**Redesigning a three-helix minibinder against mitochondrial ribosome-recycling factor**

The target is mitochondrial ribosome-recycling factor from Boreoeutheria, possibly a single domain of it. This protein helps take ribosomes apart after translation ends. Every structure and every binding outcome described here was computed by a model, and none was measured in a laboratory.

Target sequence: MSYSRVILKMNVLLNSKTLSLIFLLGSLDSITVVTADGKLALNQISQISMKSPQLILVNMASFPECTAAAIKAIRESGMNLNPEVEGTLIRVPIPK

Starting binder, 89 residues: SRKRRIRERDKRTFRRLVRPQERLINRVVREARRLLREEARRSGDKKKMRESLRAVDRKEREERRYIRKMKKELKSDDFNPLSVVLAAQ

Co-folded model of the target and the binder:
Amino acid sequence: MSYSRVILKMNVLLNSKTLSLIFLLGSLDSITVVTADGKLALNQISQISMKSPQLILVNMASFPECTAAAIKAIRESGMNLNPEVEGTLIRVPIPK
Amino acid sequence: SRKRRIRERDKRTFRRLVRPQERLINRVVREARRLLREEARRSGDKKKMRESLRAVDRKEREERRYIRKMKKELKSDDFNPLSVVLAAQ
């Protein structure tokens, strides 16, 4: 394996900076949302994804009736997040 | 209190992510050095080997710096998952 291929492979395999983002996503998964049917984890009623390092999307299309409860739960989670709603899509910006 | 328990749970969860990452750094860096030395024996280009080993050292320091920043945040009174992200930036 050439010198440049060794360095490229190492750079692809190591990305410790993203560990914090993985942790934040996992923490969002487990947020308790109080619904009319009881307490549910956010990841049970939504699809959570990272659109960019500065933007998380929480898609409520499968449970649109829970959108307001999910927004409230995210705001009250103590993570200092400021979610914004667009229909059944919740946008969670990450400050720089 | 409930807030303290959640914070301590989140700290434990983050540590479980950090430990495998530290092992990955160790393993990947060790293998990179091994492969670079093997290539030097094959090619004879010792200057390129030394240059490449310095690049490995720089990458290792960068990766461990991010981990140190995040670990420092674990000791903060204001620890939460977002604060770890901000500390790593």

The starting design sat on the target with three helices. Its long first helix ran from Asp10, beside target Phe23, to Ser43, beside target Tyr3. The second helix returned along the same target surface, from Lys48 near Tyr3 to Met70 near target Leu19 and Ser20. A short third helix, with the loop before it, covered target Phe23, Leu24, Met79 and Pro95. Much of the contact surface was greasy, with hydrogen bonds around target Tyr3 and the stretch from Leu14 to Ser16. In each variant below, one or two swaps were made on the incumbent, the best design up to that point.

1. The first variant combined N80W and L86Y. In the starting design, binder Asn80 lay against target Met79, in the loop before helix 3, and binder Leu86 lay against target Pro95. The pair was predicted to bind more weakly, so the starting design remained the incumbent. The binder shifted in its modelled pose: Trp80 moved to target Asp29 and Ser30, Tyr86 was left with a faint touch on Ile22, and several binder residues lost target Phe23. The bulkier rings may not have fitted the original arrangement, though the two swaps cannot be separated.

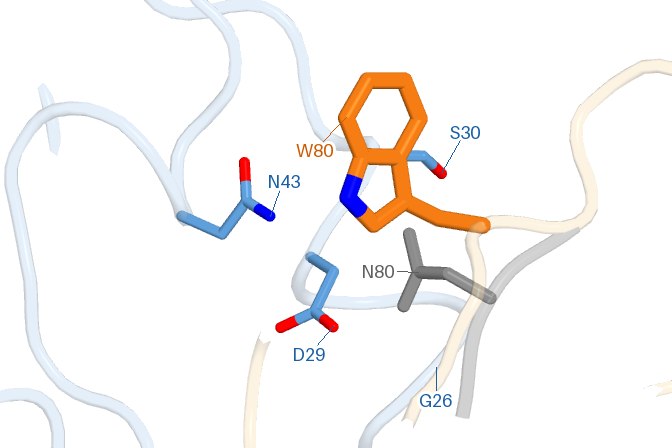
Close-up of N80W, with the old side chain in gray, the new one in orange and target residues Gly26, Asp29, Ser30 and Asn43 in blue. Here and below, any dashes link polar atoms that lie close in one sampled model; the text goes by what most predictions agree on, which may be fewer bonds.

2. Next came M49L with P81N. Binder Met49, on helix 2, rested on target Tyr3; binder Pro81, at the start of helix 3, touched target Phe23, Leu24, Ser27 and Met79. This variant ranked lower, and neither swap was kept. Leu49 still met Tyr3, but Asn81 gave up all four of its predecessor's contacts for a hydrogen bond to target Asn80. A polar side chain probably suited that mostly nonpolar patch less well than proline, although M49L was not tested apart from it.

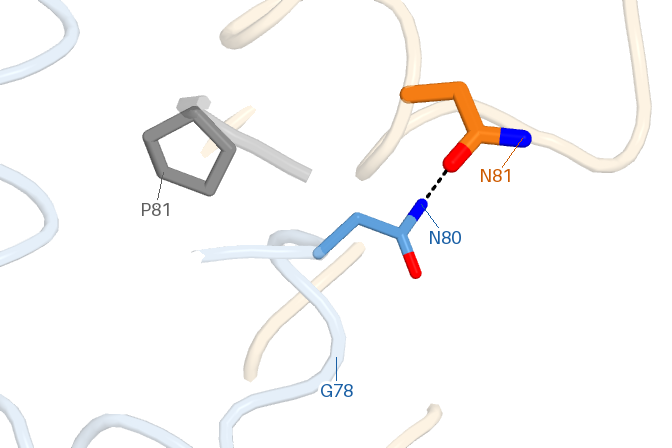
Close-up of P81N with target residues Gly78 and Asn80.

3. A single swap followed, D10N, near the start of helix 1, where binder Asp10 lay against target Phe23. Predicted affinity increased, and D10N was carried forward. The new contacts do not explain the gain, since Asn10 only grazed Phe23 and Ser27. One possible reason is the loss of a negative charge beside a nonpolar ring.

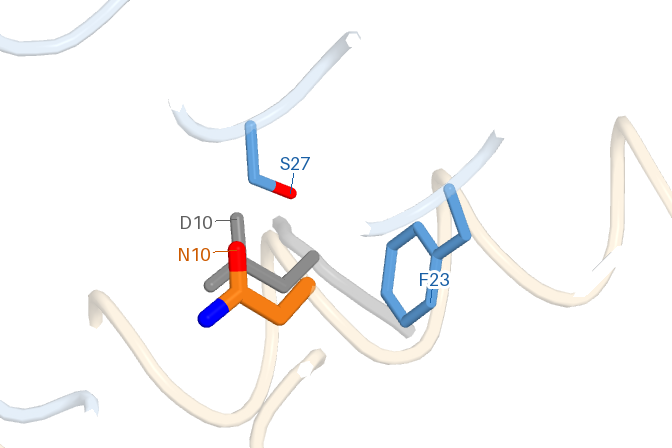
Close-up of D10N with target residues Phe23 and Ser27.

4. The variant A40I plus N80L was built on that incumbent. Binder Ala40, late in helix 1, made a hydrogen bond to target Tyr3 through its backbone, while Asn80 had only light contact with target Gly78 and Met79. Together the swaps were expected to hurt badly, and both were dropped. Ile40 kept the backbone hydrogen bond, but Leu80 had no lasting contact with the target, and binder Phe14 and Leu17 came away from Phe23. Isoleucine's extra bulk may have been unwelcome at position 40, but the pairing leaves that open.

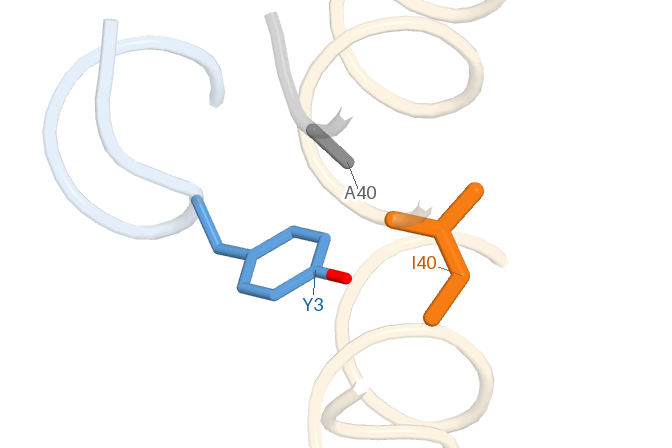
Close-up of A40I with target residue Tyr3.

5. N10W and L35E were then tried together. Binder Asn10 had its slight contact with Phe23 and Ser27, and binder Leu35, midway along helix 1, lay against target Val6. The variant was predicted to bind more tightly, and both swaps joined the incumbent. Trp10 now lay against target Met79, while Glu35 stayed on Val6 and added a salt bridge to target Lys9. A large nonpolar ring near Met79 and a negative charge near a lysine are both sensible matches, but their shares of the gain are unknown.

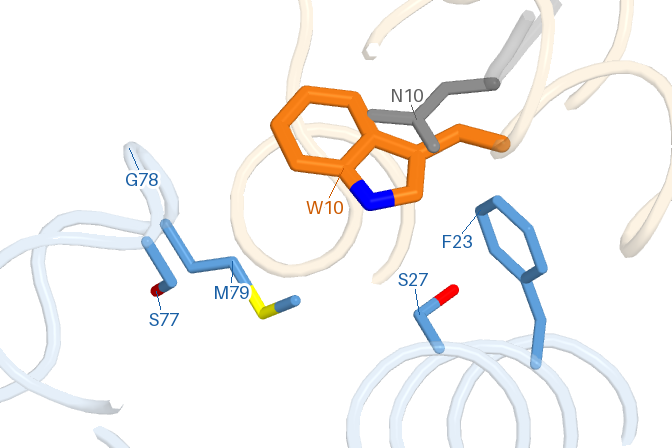
Close-up of N10W with target residues Phe23, Ser27, Ser77, Gly78 and Met79.

6. M70Y and V84A came next. Binder Met70, near the end of helix 2, touched target Leu19 and Ser20; binder Val84, on helix 3, touched Phe23. This pair ranked higher, and both swaps were carried forward. Tyr70 kept the old contacts and reached Ser16, with side-chain hydrogen bonds to Ser20 and to the backbone of Ser16 and Lys17. Ala84 still met Phe23, and binder Trp10 now did too. Tyrosine's mix of ring and hydroxyl probably suited this partly polar stretch, though V84A may have contributed.

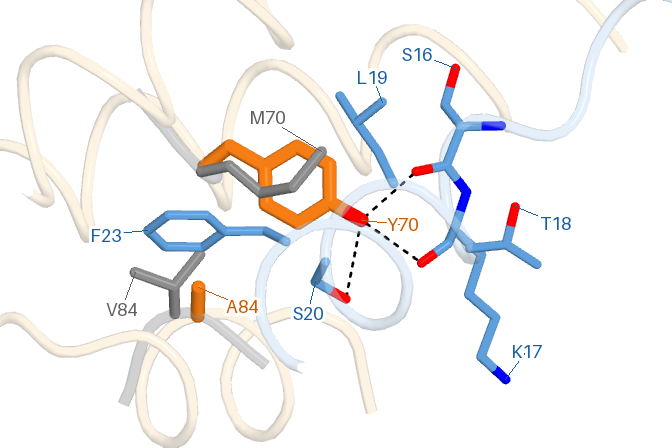
Close-up of M70Y and V84A with target residues Ser16, Lys17, Thr18, Leu19, Ser20 and Phe23.

7. W10T and P81F formed the next variant. Binder Trp10 now spanned target Phe23, Gly78 and Met79, and Pro81 again covered Phe23, Leu24, Ser27 and Met79. Predicted affinity decreased sharply, so the incumbent kept Trp10 and Pro81. Thr10 held only Phe23, whereas Phe81 retained every contact proline had made. The small threonine's loss of the Gly78 and Met79 contacts is a plausible part of the cause, but the contacts do not show whether P81F also did harm.

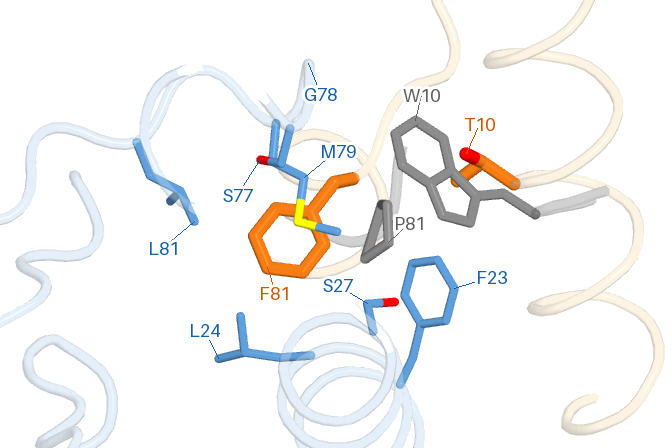
Close-up of P81F and W10T with target residues Phe23, Leu24, Ser27, Ser77, Gly78, Met79 and Leu81.

8. L82Y was tested alone. Binder Leu82, on helix 3, sat against target Asn80, Leu81 and Pro95. The variant was expected to bind far more weakly, and leucine stayed. Tyr82 actually met more of the target, adding Leu24, Met79 and Ile94 while losing Asn80. Elsewhere, Trp10 lost Gly78, Phe14 lost Ser20 and binder Val18 lost Leu19. The larger ring may have disturbed the neighboring fit, a cost that its own contacts would not reveal.

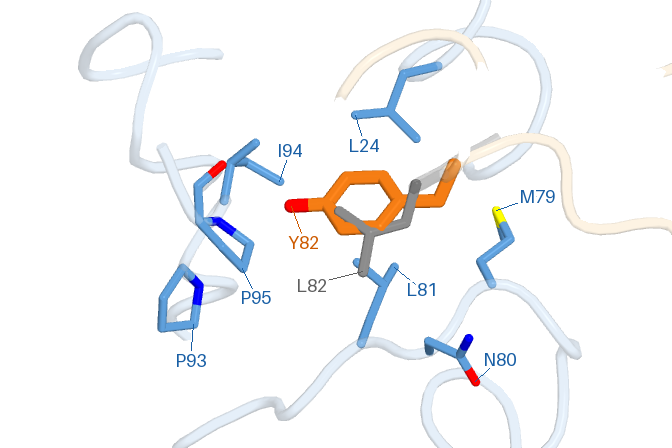
Close-up of L82Y with target residues Leu24, Met79, Asn80, Leu81, Pro93, Ile94 and Pro95.

9. Y70F was paired with N80R. Binder Tyr70 had its hydrogen bonds to Ser16, Lys17 and Ser20 as well as ring contacts, and Asn80 lay against Met79. The result ranked much lower, and the incumbent was unchanged. Phe70 still covered Leu19 and Ser20 but made none of the hydrogen bonds, while Arg80 had only a weak brush with Gly78. Phenylalanine lacks tyrosine's hydroxyl, which probably mattered here, though N80R could share the blame.

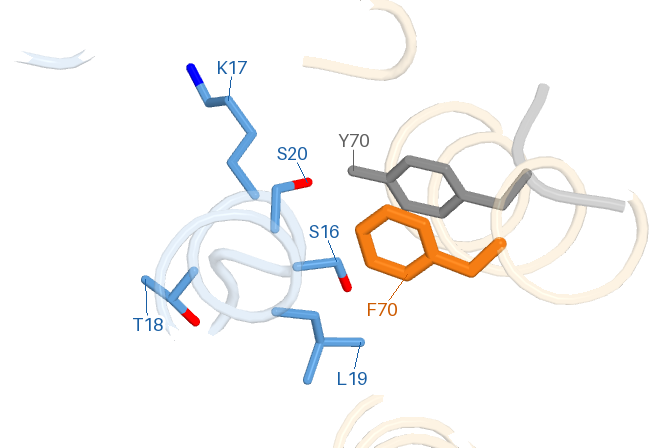
Close-up of Y70F with target residues Ser16, Lys17, Thr18, Leu19 and Ser20.

10. V85I changed one residue on helix 3. Binder Val85 nestled against target Ser20, Leu21 and Leu24. Small as the swap was, it was expected to hurt severely, and valine was retained. Ile85 kept Leu24 and gained Phe23 but lost Ser20 and Leu21. Trp10 and binder Thr13 both left Phe23. Both side chains are greasy, so the likelier problem was size: isoleucine is slightly larger, and the site may have little room to spare.

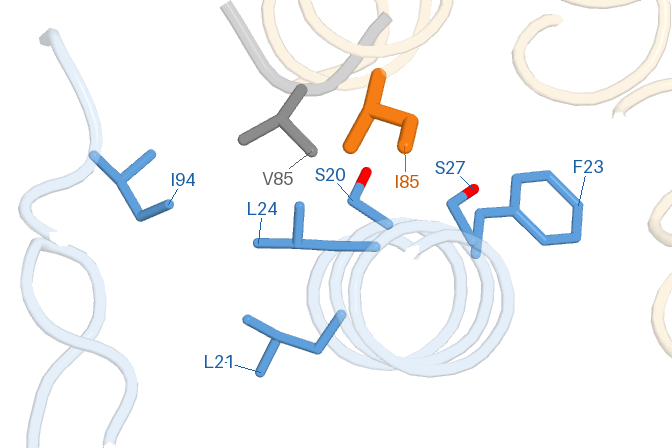
Close-up of V85I with target residues Ser20, Leu21, Phe23, Leu24, Ser27 and Ile94.

11. V85Q and L86S were introduced together, replacing Val85 on its Ser20, Leu21 and Leu24 site and Leu86 on Pro95. Predicted affinity fell by a large margin, and neither swap survived. The pose shifted, leaving Gln85 against Met79 and Ser86 without a stable partner; Trp10 lost both Gly78 and Met79. Replacing two nonpolar side chains with polar ones probably weakened the greasy contact of helix 3, but the variant does not show which swap cost more.

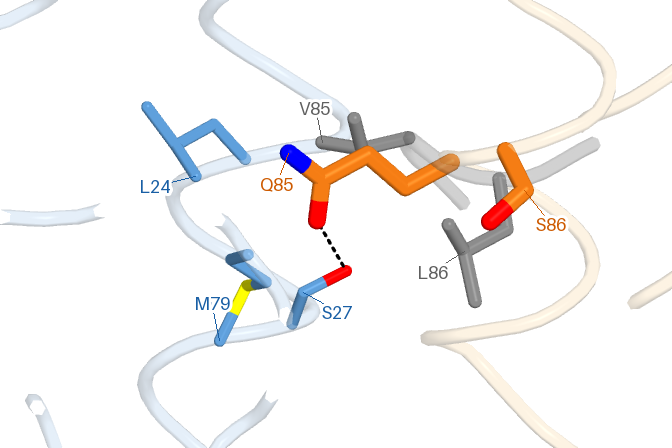
Close-up of V85Q and L86S with target residues Leu24, Ser27 and Met79.

12. S43T was another single swap, at the end of helix 1, where binder Ser43 hydrogen-bonded to target Tyr3. The variant ranked level with the incumbent, and serine was kept. Thr43 made the same hydrogen bond. Both side chains carry a hydroxyl, which fits the unchanged prediction.

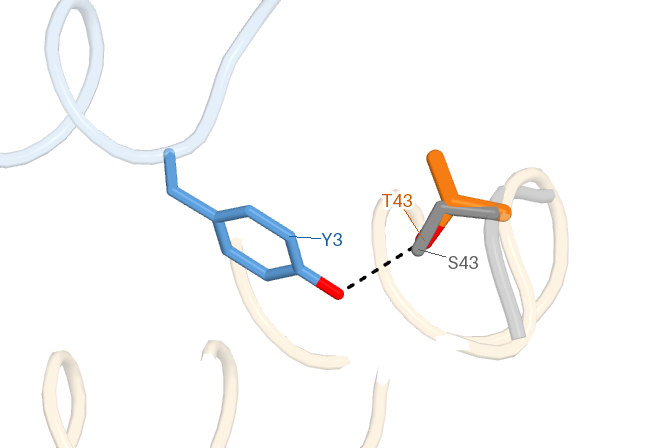
Close-up of S43T with target residue Tyr3.

13. Q21R and L82F followed. Binder Gln21, on helix 1, hydrogen-bonded to target Ser16 and also touched Leu19; Leu82 held its place by Asn80, Leu81 and Pro95. The pair was predicted to bind much more weakly, and both original residues stayed. In a shifted pose, Arg21 made only passing contact with Leu14, Asn15 and Leu19, Phe82 had no settled contact, and Trp10 lost Gly78 and Met79. Arginine's greater size and charge may have suited the Ser16 site poorly, but L82F is an equally possible culprit.

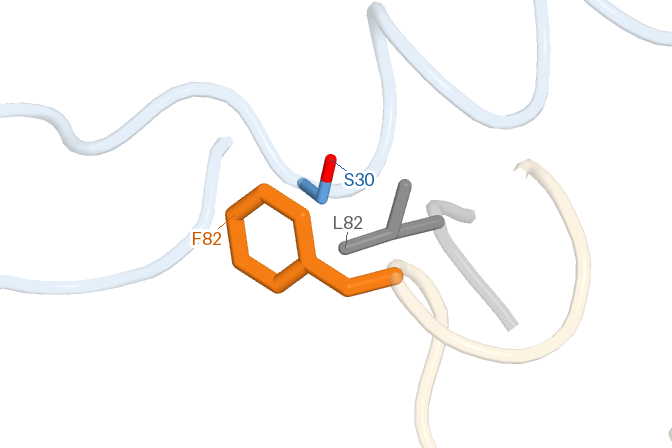
Close-up of L82F with target residue Ser30.

14. P81A and L82W altered neighboring positions on helix 3: Pro81, on Phe23, Leu24, Ser27 and Met79, and Leu82, on Asn80, Leu81 and Pro95. This variant ranked far lower and was discarded. Ala81 kept only Phe23. Trp82 touched Leu24, Met79, Leu81, Ile94 and Pro95 and added a hydrogen bond to the backbone of Met79, so richer contact at position 82 did not rescue the variant. Alanine's smaller surface may explain part of the loss.

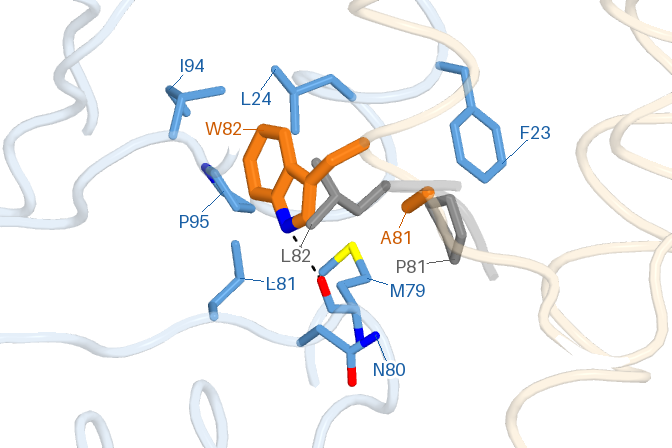
Close-up of L82W and P81A with target residues Phe23, Leu24, Met79, Asn80, Leu81, Ile94 and Pro95.

15. P81A appeared again, this time with L36A. Binder Leu36, on helix 1, covered target Tyr3 and Val6, and Pro81 had its usual four neighbors. The combination was expected to hurt badly, and the incumbent stood. Ala36 kept only a trace of contact with Val6, and Ala81 held Phe23 and Ser27. Both swaps cut back nonpolar surface, a likely reason for the drop, but neither was isolated.

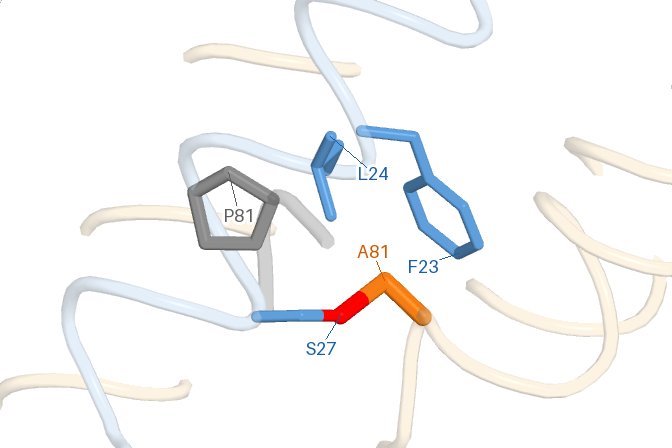
Close-up of P81A with target residues Phe23, Leu24 and Ser27.

16. W10N was combined with A40G. Trp10 covered Phe23, Gly78 and Met79; Ala40 offered its backbone hydrogen bond to Tyr3. Predicted affinity decreased, plainly though not drastically, and both swaps were rejected. Asn10 had only a marginal contact with Phe23, while Gly40 preserved the backbone hydrogen bond. The loss of tryptophan's broad nonpolar surface is the likelier cause, with some doubt left by A40G.

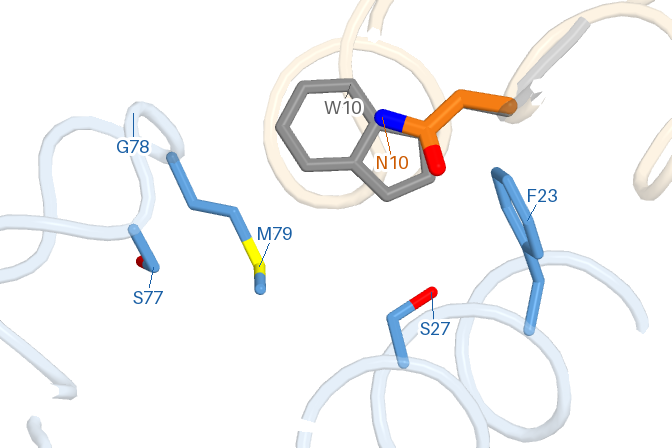
Close-up of W10N with target residues Phe23, Ser27, Ser77, Gly78 and Met79.

17. P81D and A84E put two acidic residues on helix 3, in place of Pro81 on its four-residue patch and Ala84 on Phe23. The variant was predicted to bind far more weakly, and neither swap was adopted. Asp81 and Glu84 both lost the target, and Trp10 and Thr13 lost contacts as well. Negative charges are poorly suited to a nonpolar patch, which probably explains the fall, although the swaps were not separated.

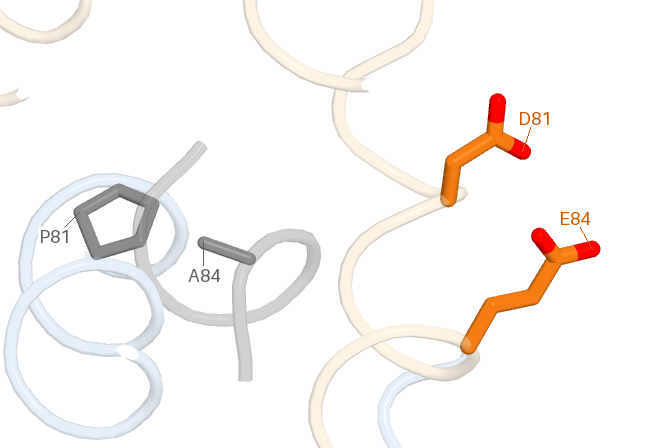
Close-up of P81D and A84E, with no target residue near enough to be drawn.

18. L17D and E63L came together. Binder Leu17, on helix 1, touched target Leu19 and Phe23. Binder Glu63, on helix 2, lay by Leu14 and Ser16 and hydrogen-bonded to Ser16, both side chain and backbone. The pair ranked well below the incumbent, which kept both original residues. The pose shifted; Asp17 retained Phe23 but not Leu19, and Leu63 gained nonpolar contact without any hydrogen bond. Each swap seems to have put the wrong polarity in its place, and the blame cannot be divided.

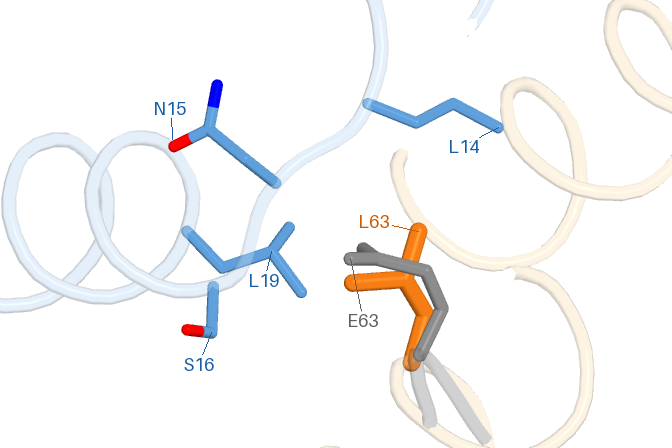
Close-up of E63L with target residues Leu14, Asn15, Ser16 and Leu19.

19. V28T was joined to Y66L. Binder Val28, on helix 1, touched target Met10, Leu13 and Leu14; binder Tyr66, on helix 2, touched Ser16 and Lys17. Predicted affinity dropped heavily, and neither swap was accepted. Thr28 kept all three contacts, while Leu66 traded Lys17 for Leu19. Trp10, Thr13 and Phe14 each lost a contact elsewhere. Threonine's added polarity may have been a poor match for its greasy neighbors, but the contacts do not settle the cause.

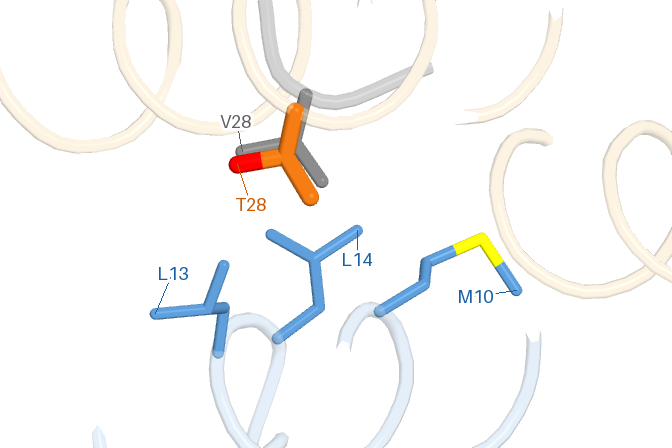
Close-up of V28T with target residues Met10, Leu13 and Leu14.

The best design overall was therefore the incumbent set by the sixth variant. It differed from the starting binder by D10W (reached through asparagine), L35E, M70Y and V84A, and it was predicted to bind far more tightly than the start.

Final binder: SRKRRIRERWKRTFRRLVRPQERLINRVVREARRELREEARRSGDKKKMRESLRAVDRKEREERRYIRKYKKELKSDDFNPLSAVLAAQ

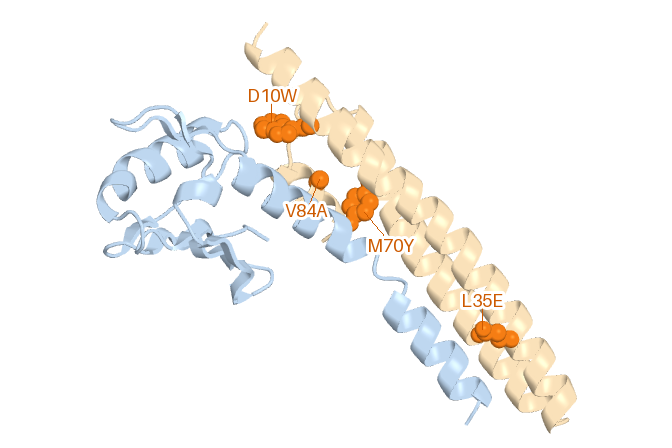
The whole final complex, with the target in pale blue, the binder in pale orange and the side chains that differ from the start shown as orange spheres.

What does this target want from a binder? The predictions favor a greasy cover over target Phe23, Leu24 and Met79, supplied by helix 3 and the start of helix 1. At binder position 10, they favor a broad aromatic side chain: tryptophan arrived in a winning pair, and both variants that removed it ranked lower. At position 85, valine is favored, since even isoleucine was costly on its own. At position 82, leucine is favored; tyrosine failed alone, and phenylalanine and tryptophan failed in pairs. Proline is the safest choice at position 81, where asparagine, phenylalanine, alanine and aspartate all appeared in losing variants, though never alone.

Along target Ser16 to Ser20, the predictions favor side chains that can hydrogen-bond as well as cover. Tyrosine at position 70 fits that description, as do glutamine at 21 and glutamate at 63, though the evidence for all three comes from paired swaps. Near target Lys9, an acidic residue at position 35 is a reasonable choice, again with shared credit. Beside target Tyr3, a small hydroxyl residue at position 43 serves, and serine and threonine look interchangeable.

The predictions warn against acidic or other polar residues facing the Phe23 and Leu24 patch, and against enlarging helix 3 side chains that already fit. They also caution against counting contacts alone: Tyr82 touched more of the target than leucine did, yet was predicted to bind far more weakly.